A nanobody against Drosophila Lamin-C

The target is the lamin tail domain (LTD) of Lamin-C, a protein of the nuclear lamina in Drosophila melanogaster. The site lies mostly on beta strands and extends into neighbouring loops, with small and branched hydrophobic side chains set among many charged ones.

Target sequence: SEYSVNAAAKGDLEIIEADVEGRFIKLHNKGTEEINLTGWQLTRIAGDEELAFKFSRGSKVLGGASVTIWSVDAGTAHDPPNNLVMKKKWPVANSMRSVLANADKEDVASYDRVR

Starting nanobody sequence: EVQLVESGGGVVQPGGSLRLSCAASGFTSNYGQMYWYRQAAGIERELIASIYRMDYTEYVDSVKGRFTISRDNSENTMYLQMNSLRAEDTGLYYCAREERDFEEGETLREPRPDYWGQGTLVTVSS

Computed backbone of the complex, before any changes:
């Protein structure tokens, strides 16, 4: 079966990859300035399941850098600021949406994989 | 003092068009899921269109291709453009909004509106 990927961003921080097996979601800062991620939230919506990851105080992504948010069982070490391991696994389904909100609760990026 | 107010209902002939509006006030963010429901006489209220975060939209089959949900966050207003109206579209149309807290955890993703408008009547008759 075919699927489509639709991504959108209102600023420099983009969701560039959302692993189909739920191992990670990857953000990329396409700008030149560091972005403070304190209080930002990344939400995965997969079928009827929804999981939110809230960035802890001190989270950041430098200009031109990426940050990857790994599921608990992905086998990756927690290594801030670029590799964050969360306490749960990203849910998976045939259609999946990932949505990033800033600290003011405004949606600023999305990455949709729809079958 | 959160409020949803629908407008734009009226009487129209089959094949005609109407545009409903839902004005929202008292909300402090655009982080929410919004819906249009309709209720015909003697029938349970039916979800017909949804608009989710980043303006992702879904429709029930009976309106797909004829109705378009949209919103303008700068005006705090959601719309339902209804084209090719049929007699079976007659009913009271409600907008609804679901707030989601920014908390870590798993939740079942099923519509659970927290706020409702009073409804606007649409009558499709010849």
């Amino acid at each position: 079966s075919e699927y489509s990927v639709n991504a959108a961003a209102k600023g420099d921080l983009e969701i560039i990859e959302a692993d189909v097996e739920g191992r990670f979601i990857k953000l990329h800062n396409k700008g030149t300035e560091e972005i403070n991620l304190t209080g930002w939230q990344l939400t995965r919506i997969a079928g009827d399941e929804e999981l939110a990851f809230k960035f802890s105080r001190g989270s950041k992504v430098l200009g031109g850098a990426s940050v990857t948010i790994w599921s608990v069982d992905a086998g990756t070490a927690h290594d801030p600021p670029n590799n964050l391991v969360m306490k749960k696994k990203w849910p998976v389904a045939n259609s999946m949406r990932s949505v990033l909100a800033n600290a003011d609760k405004e949606d600023v990026a999305s990455y949709d994989r729809v079958r | 003092e959160v409020q949803l107010v629908e407008s734009g209902g009226g009487v129209v002939q089959p094949g005609g068009s109407l545009r409903l509006s839902c004005a929202a006030s008292g909300f402090t963010s655009n982080y929410g899921q919004m819906y249009w429901y309709r209720q015909a006489a003697g029938i349970e209220r039916e979800l017909i269109a949804s608009i989710y975060r980043m303006d992702y939209t879904e429709y029930v089959d009976s309106v797909k291709g004829r109705f378009t949900i949209s919103r303008d966050n700068s005006e705090n207003t959601m719309y339902l453009q209804m084209n090719s109206l049929r007699a079976e579209d007659t009913g009271l149309y409600y907008c609804a909004r679901e707030e989601r807290d920014f908390e870590e955890g798993e939740t079942l993703r099923e519509p659970r509106p927290d706020y409702w408008g009073q409804g606007t009547l649409v009558t499709v008759s010849s």

All structures and outcomes described here are computed predictions, plausible but not verified by measurement. Residues are numbered sequentially along each chain, not by an antibody scheme.

At the start, binder Tyr31 in CDR1 rests against target Lys105. In CDR2, Arg53 pairs with target Asp107, Met54 lies along target residues 107 to 110, and Tyr56 meets target Arg97. In CDR3, Arg100 pairs with target Glu50, Phe102 covers target Gln41 and Ala101, and the backbone hydrogen-bonds to target Asp48 and Glu50. Each trial modifies the best design so far, called the parent sequence, and is compared with it.

Trial 1. For this binder, Y31F with E110K is predicted to help binding. Without its hydroxyl, the CDR1 ring only grazes target Lys105, while CDR3 position 110 has no lasting contact with either charge. Nearby, binder Gly105 gains a backbone hydrogen bond with target Ala52, and binder Glu106 leaves the like charge of target Glu49 for target Lys88. Better seating of CDR3 may explain the gain, though neither substitution can be credited alone. Both are carried forward.

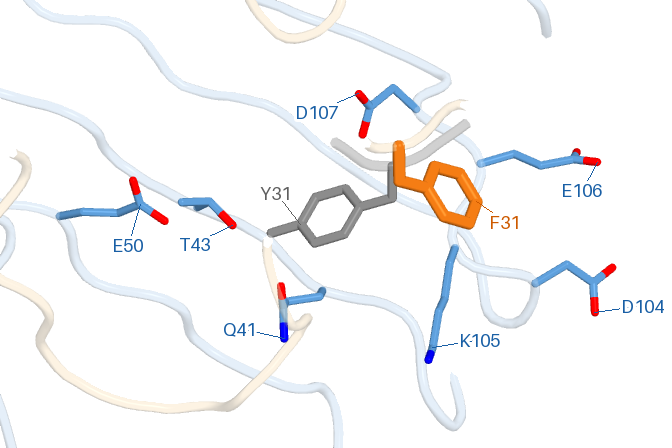
Y31F near target Lys105 and Asp107, with the old side chain in gray, the new one in orange and target residues in blue. Dashes in these pictures mark polar contacts in a single prediction; the text goes by what most predictions agree on, which may be fewer bonds.

Trial 2. In terms of predicted binding, Y56F with F102W is a large step backward from the parent sequence. In the parent, Tyr56 of CDR2 leans on target Arg97, and Phe102 of CDR3 sits against target Gln41, Ala101 and Lys105. Both positions stay aromatic, one losing a hydroxyl and the other growing larger, yet the variant has no reliable pose from which to read a cause. The parent is kept.

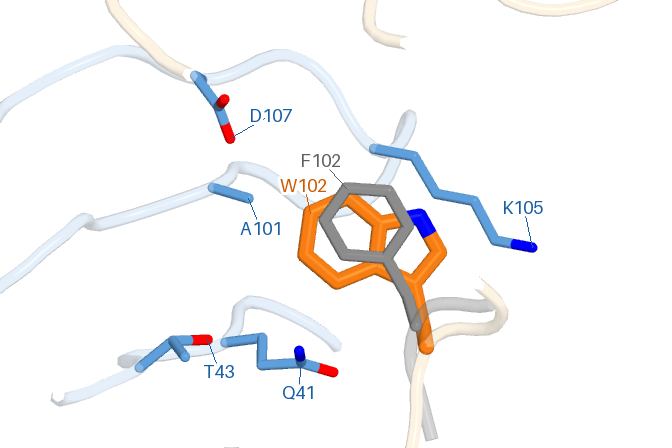
F102W beside target Gln41, Ala101 and Lys105.

Trial 3. The variant carrying R100Y and F102W shows a large loss of predicted affinity. Tyrosine cannot reproduce the salt bridge from binder Arg100 to target Glu50, which may contribute. However, the ring at binder position 102 changes too, and the complex is too uncertain to separate the two CDR3 substitutions. The variant is set aside.

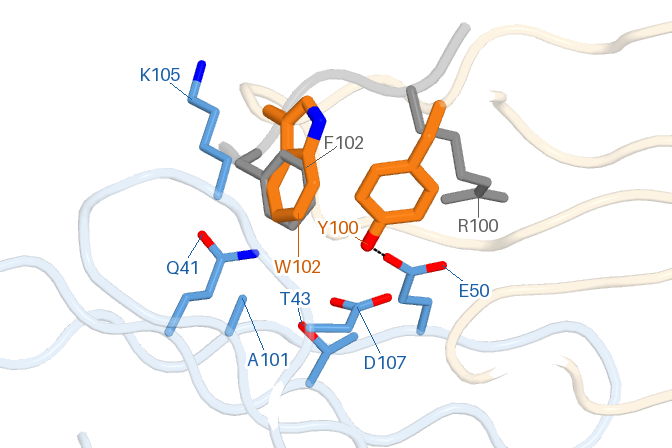
R100Y and F102W with target Gln41, Glu50 and Lys105.

Trial 4. After Y56E and R109K, the modelled interface is plausibly much less stable. Glutamate removes the ring that lies against target Arg97, although it offers a complementary charge. Lysine keeps the charge of CDR3 Arg109 but alters a residue that contacts target Ile45 and Asp48. No dependable pose shows what either new side chain does, and the parent sequence stands.

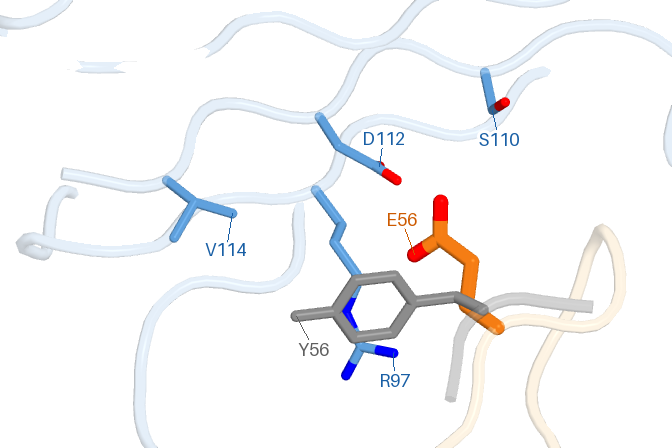
Y56E near target Arg97, Asp112 and Val114.

Trial 5. For this binder, E104L with R109Q is expected to hinder binding severely. In the parent, binder Glu104 lies against target Lys54, and binder Arg109 against target Asp48. Each substitution thus removes a CDR3 charge from beside an opposite one. That could be costly, but remains an inference because the variant cannot be placed with confidence. Neither is retained.

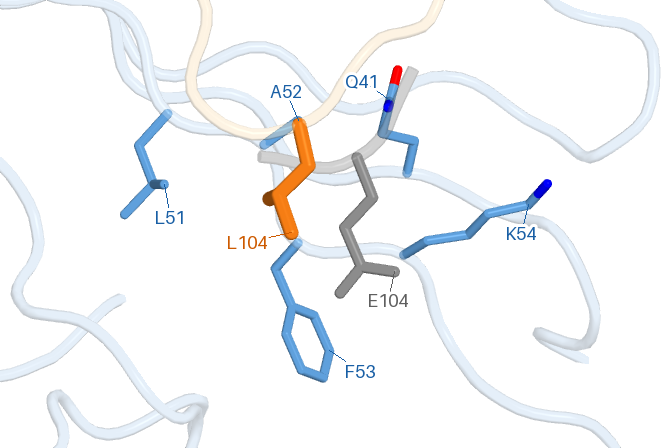
E104L beside target Ala52, Phe53 and Lys54.

Trial 6. In computed binding, M54L with E104D falls far behind the parent sequence. The flexible binder Met54 fits among target Ala8, Lys10 and residues 107 to 110, a surface that branched leucine may follow less well. Aspartate shortens the binder's reach toward target Lys54. With no trustworthy pose, the loss cannot be assigned to either, and both are dropped.

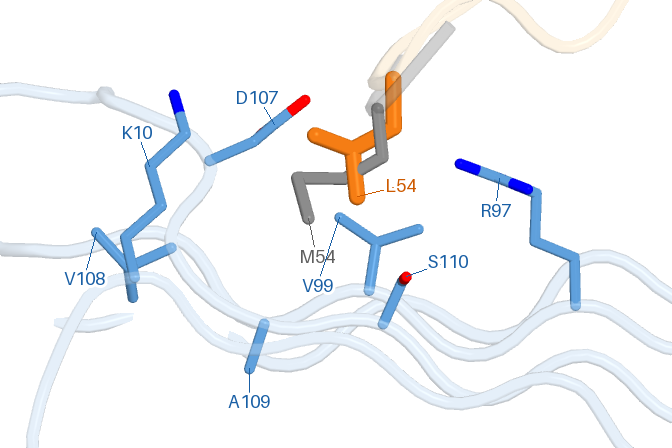
M54L with target Lys10, Asp107, Ala109 and Ser110.

Trial 7. Combining M54R and G105V gives a large predicted affinity loss. Arginine puts a charge in place of the well-packed CDR2 methionine, and valine restricts CDR3 where glycine bonds to the backbone of target Ala52. Either could disturb the fit, but the new contacts are uncertain. The parent sequence is unchanged.

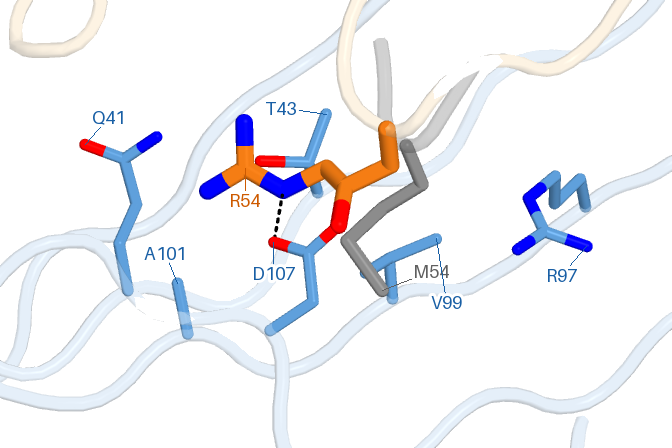
M54R near target Arg97, Val99 and Asp107, with the old binder laid onto the new pose.

Trial 8. With M54F and Y56F, the interface is predicted to be far less stable. A rigid ring replaces the methionine beside target Ala109 and Ser110, and the ring against target Arg97 loses its hydroxyl. No convincing pose emerges, and the pair is discarded. Leucine, arginine and phenylalanine at binder position 54 all accompany large losses, suggesting a preference for methionine, although none is tested alone.

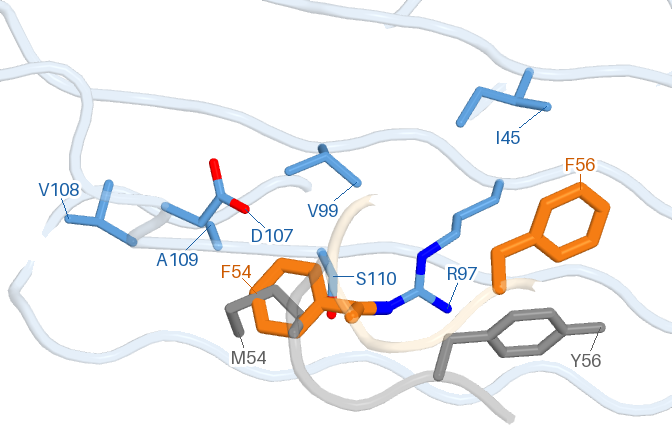
M54F and Y56F with target Arg97, Val99 and Ala109.

Trial 9. For this binder, F31R with Q33R is predicted to be roughly binding-neutral. Where binder Phe31 only brushes target Lys105, arginine hydrogen-bonds to that residue's backbone and forms a salt bridge with target Asp107. Position 33, also in CDR1, has no steady contact before or after. Binder Tyr52 gains contacts with target Ile45 and Glu50, but binder Met54 loses target Ala8 and Lys10, so gains and losses may cancel. The parent sequence is kept.

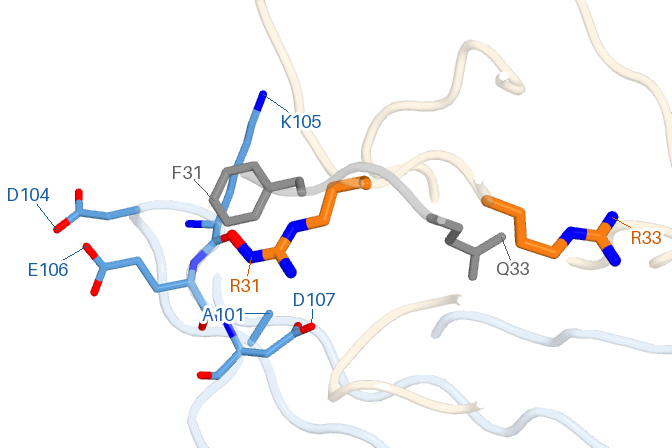
F31R and Q33R with target Lys105, Glu106 and Asp107.

Trial 10. In terms of modelled binding, Y56M with G105M is a long step backward. One methionine replaces the flat CDR2 ring against target Arg97, and the other adds bulk where CDR3 approaches target Ala52. Lost aromatic packing and crowding are both possible, but the pose is too doubtful to decide. Neither substitution is adopted.

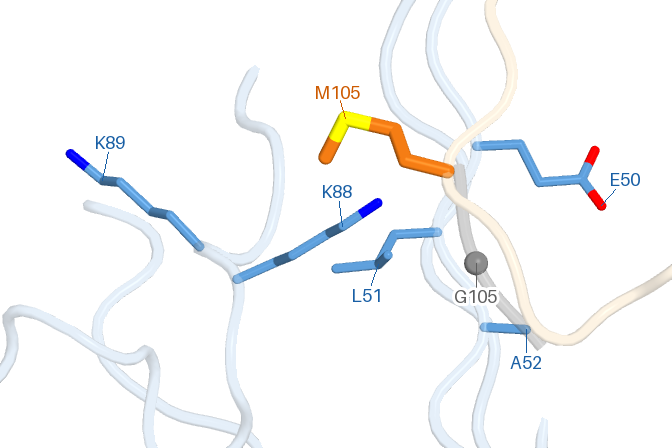
G105M near target Leu51, Ala52 and Lys88.

Trial 11. The variant with Y56F, F102W and P111V shows a predicted affinity gain. Binder Pro111 in CDR3 has no steady contact, whereas valine lies against target Ile45, Asp48 and Glu50 and forms a backbone hydrogen bond with Asp48. Replacing proline frees the backbone and restores an amide hydrogen, which may permit this pairing. The pose shifts: binder Phe56 touches target Asp112 as well as Arg97, binder Trp102 keeps the partners of the former phenylalanine, and binder Tyr52 engages target Ile45 and Glu50. Only P111V distinguishes this variant from that of trial 2, so it accounts for the reversal, while the value of the aromatic substitutions remains unknown. All three enter the parent sequence.

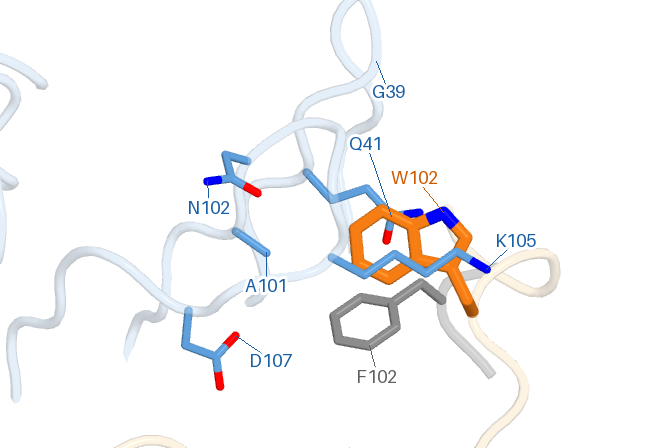
F102W among target Gln41, Ala101 and Lys105.

Trial 12. After E103D and E104R, the modelled interface is plausibly about as stable as before. The shorter Asp103 in CDR3 loses the salt bridge to target Lys54 but keeps a hydrogen bond to it through the backbone. Binder Arg104 adds a similar bond where glutamate had no lasting contact, and binder Arg100 gains hydrogen bonds to target Gln41 and Thr43. These may offset the lost ion pair, and the parent sequence stays.

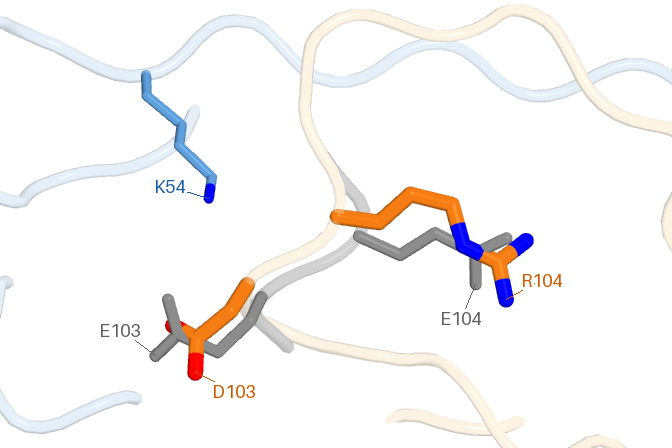
E103D and E104R beside target Lys54.

Trial 13. For this binder, Y52F, G105T and K110P together are expected to be about neutral for binding. In CDR2, Phe52 still meets target Arg97 but loses contact with target Ile45 and, lacking a hydroxyl, the hydrogen bond to target Glu50. In CDR3, Thr105 settles against target Ala52 and Lys54, which glycine scarcely reaches, while Pro110 gives up the salt bridge that lysine now makes with target Asp48. New packing may balance the lost polar contacts. The parent sequence is retained.

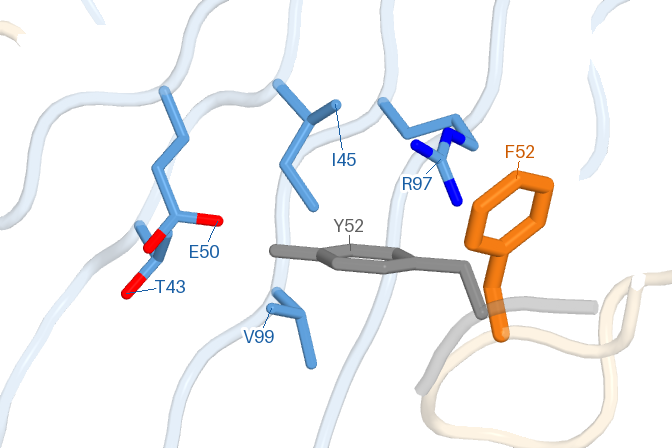
Y52F with target Ile45, Glu50 and Arg97.

Trial 14. In predicted binding, Q33R with E103D is a step backward from the parent sequence. Arg33 in CDR1, like the glutamine it replaces, only skims the target near Ile45. Binder Asp103 loses both the salt bridge and the hydrogen bond to target Lys54. Unlike in trial 12, there is no binder Arg104 to engage that lysine, which may explain the loss, although Q33R could also contribute. Both are dropped.

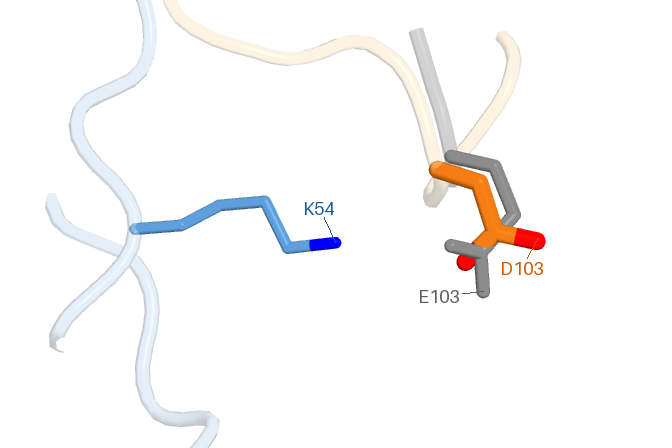
E103D next to target Lys54.

Trial 15. G105T with K110P yields a gain in predicted affinity. Binder Thr105 again fills the space beside target Ala52 and Lys54, and binder Pro110 again forfeits the salt bridge with target Asp48. Binder Glu106 gains a hydrogen bond to the backbone of target Lys87, and binder Val111 reaches target Glu49. Closer packing and a stiffer loop may outweigh the lost polar contacts, and both substitutions are carried forward. Trial 13 differs only by Y52F, which indicates that the hydroxyl of binder Tyr52 is worth keeping.

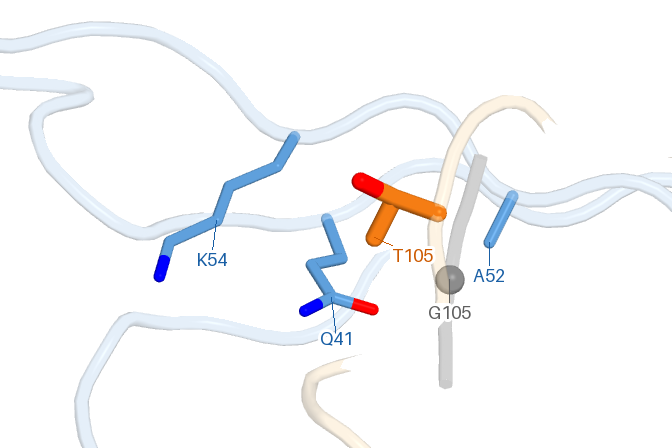
G105T with target Gln41, Ala52 and Lys54.

Trial 16. After F31E and V111H, the computed interface is plausibly less stable. Binder Phe31 rests on target Lys105 in this parent, whereas glutamate brings a negative charge close to target Asp107. Binder His111 keeps the backbone bond to target Asp48 and much of valine's packing, and hydrogen-bonds to target Glu50. Repulsion in CDR1 is the more evident explanation, but it is not isolated. The parent sequence stands.

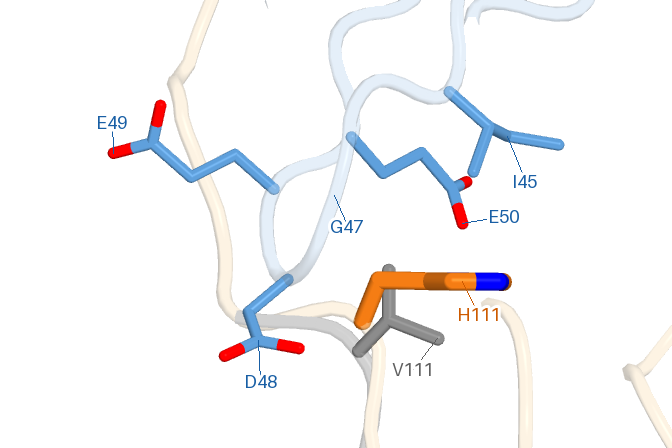
V111H beside target Ile45, Asp48, Glu49 and Glu50.

Trial 17. For this binder, E98K with T107Y is predicted to hinder binding greatly. Lysine at CDR3 position 98 removes a like charge near target Glu50 but hardly reaches that residue, and binder Tyr107, like threonine, only grazes target Glu50 and Leu51. These local contacts do not explain the loss. Binder Phe31, Tyr52 and Arg100 each lose some packing while Met54 and Phe56 gain some, perhaps reflecting a wider disturbance. Neither substitution is kept.

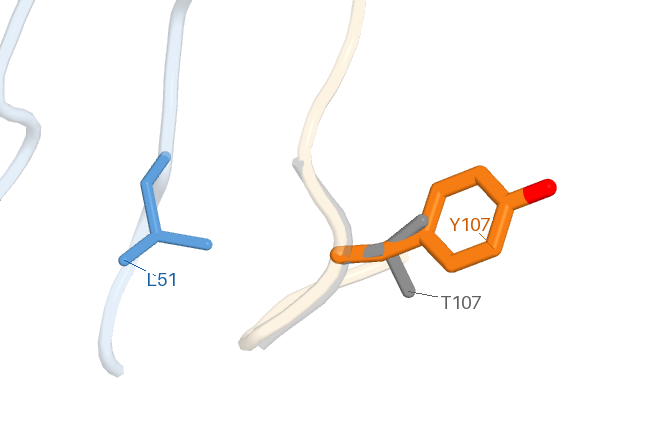
T107Y near target Leu51.

The best design is that of trial 15, which carries Y31F, Y56F, F102W, G105T, E110P and P111V relative to the start. It is predicted to bind far better than the starting nanobody, and its interface is modelled with confidence.

Final nanobody sequence: EVQLVESGGGVVQPGGSLRLSCAASGFTSNFGQMYWYRQAAGIERELIASIYRMDFTEYVDSVKGRFTISRDNSENTMYLQMNSLRAEDTGLYYCAREERDWEETETLRPVRPDYWGQGTLVTVSS

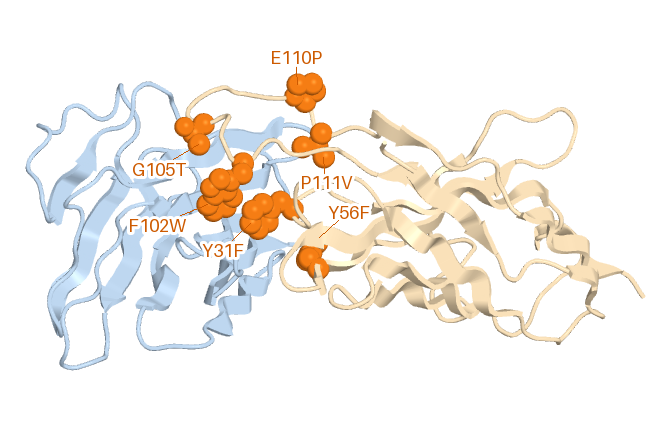
The final complex, with the target in pale blue, the binder in pale orange and side chains that differ from the start as orange spheres.

The predictions favor a binder whose CDR3 runs along target residues 48 to 52, with binder positions 106, 109 and 111 making backbone hydrogen bonds to target Ala52, Glu50 and Asp48 respectively. Valine in place of proline at binder position 111 has the clearest support, and Thr105 and Pro110 are favored as a pair. Aromatic side chains at binder positions 56 and 102 cover target Arg97 and the patch of Gln41, Ala101 and Lys105, while flexible binder Met54 follows the surface around target Ala109.

The favored polar contacts join binder Tyr52 and Arg100 to target Glu50, binder Arg53 to target Asp107, and binder Glu103 to target Lys54. An additional salt bridge does not necessarily improve predicted binding. The predictions argue against removing the hydroxyl of binder Tyr52 and against combining E98K with T107Y. More tentatively, since these substitutions never occur alone, they disfavor an acid at binder position 31, a non-aromatic residue at 56, and replacement of binder Met54, Arg100 or Arg109.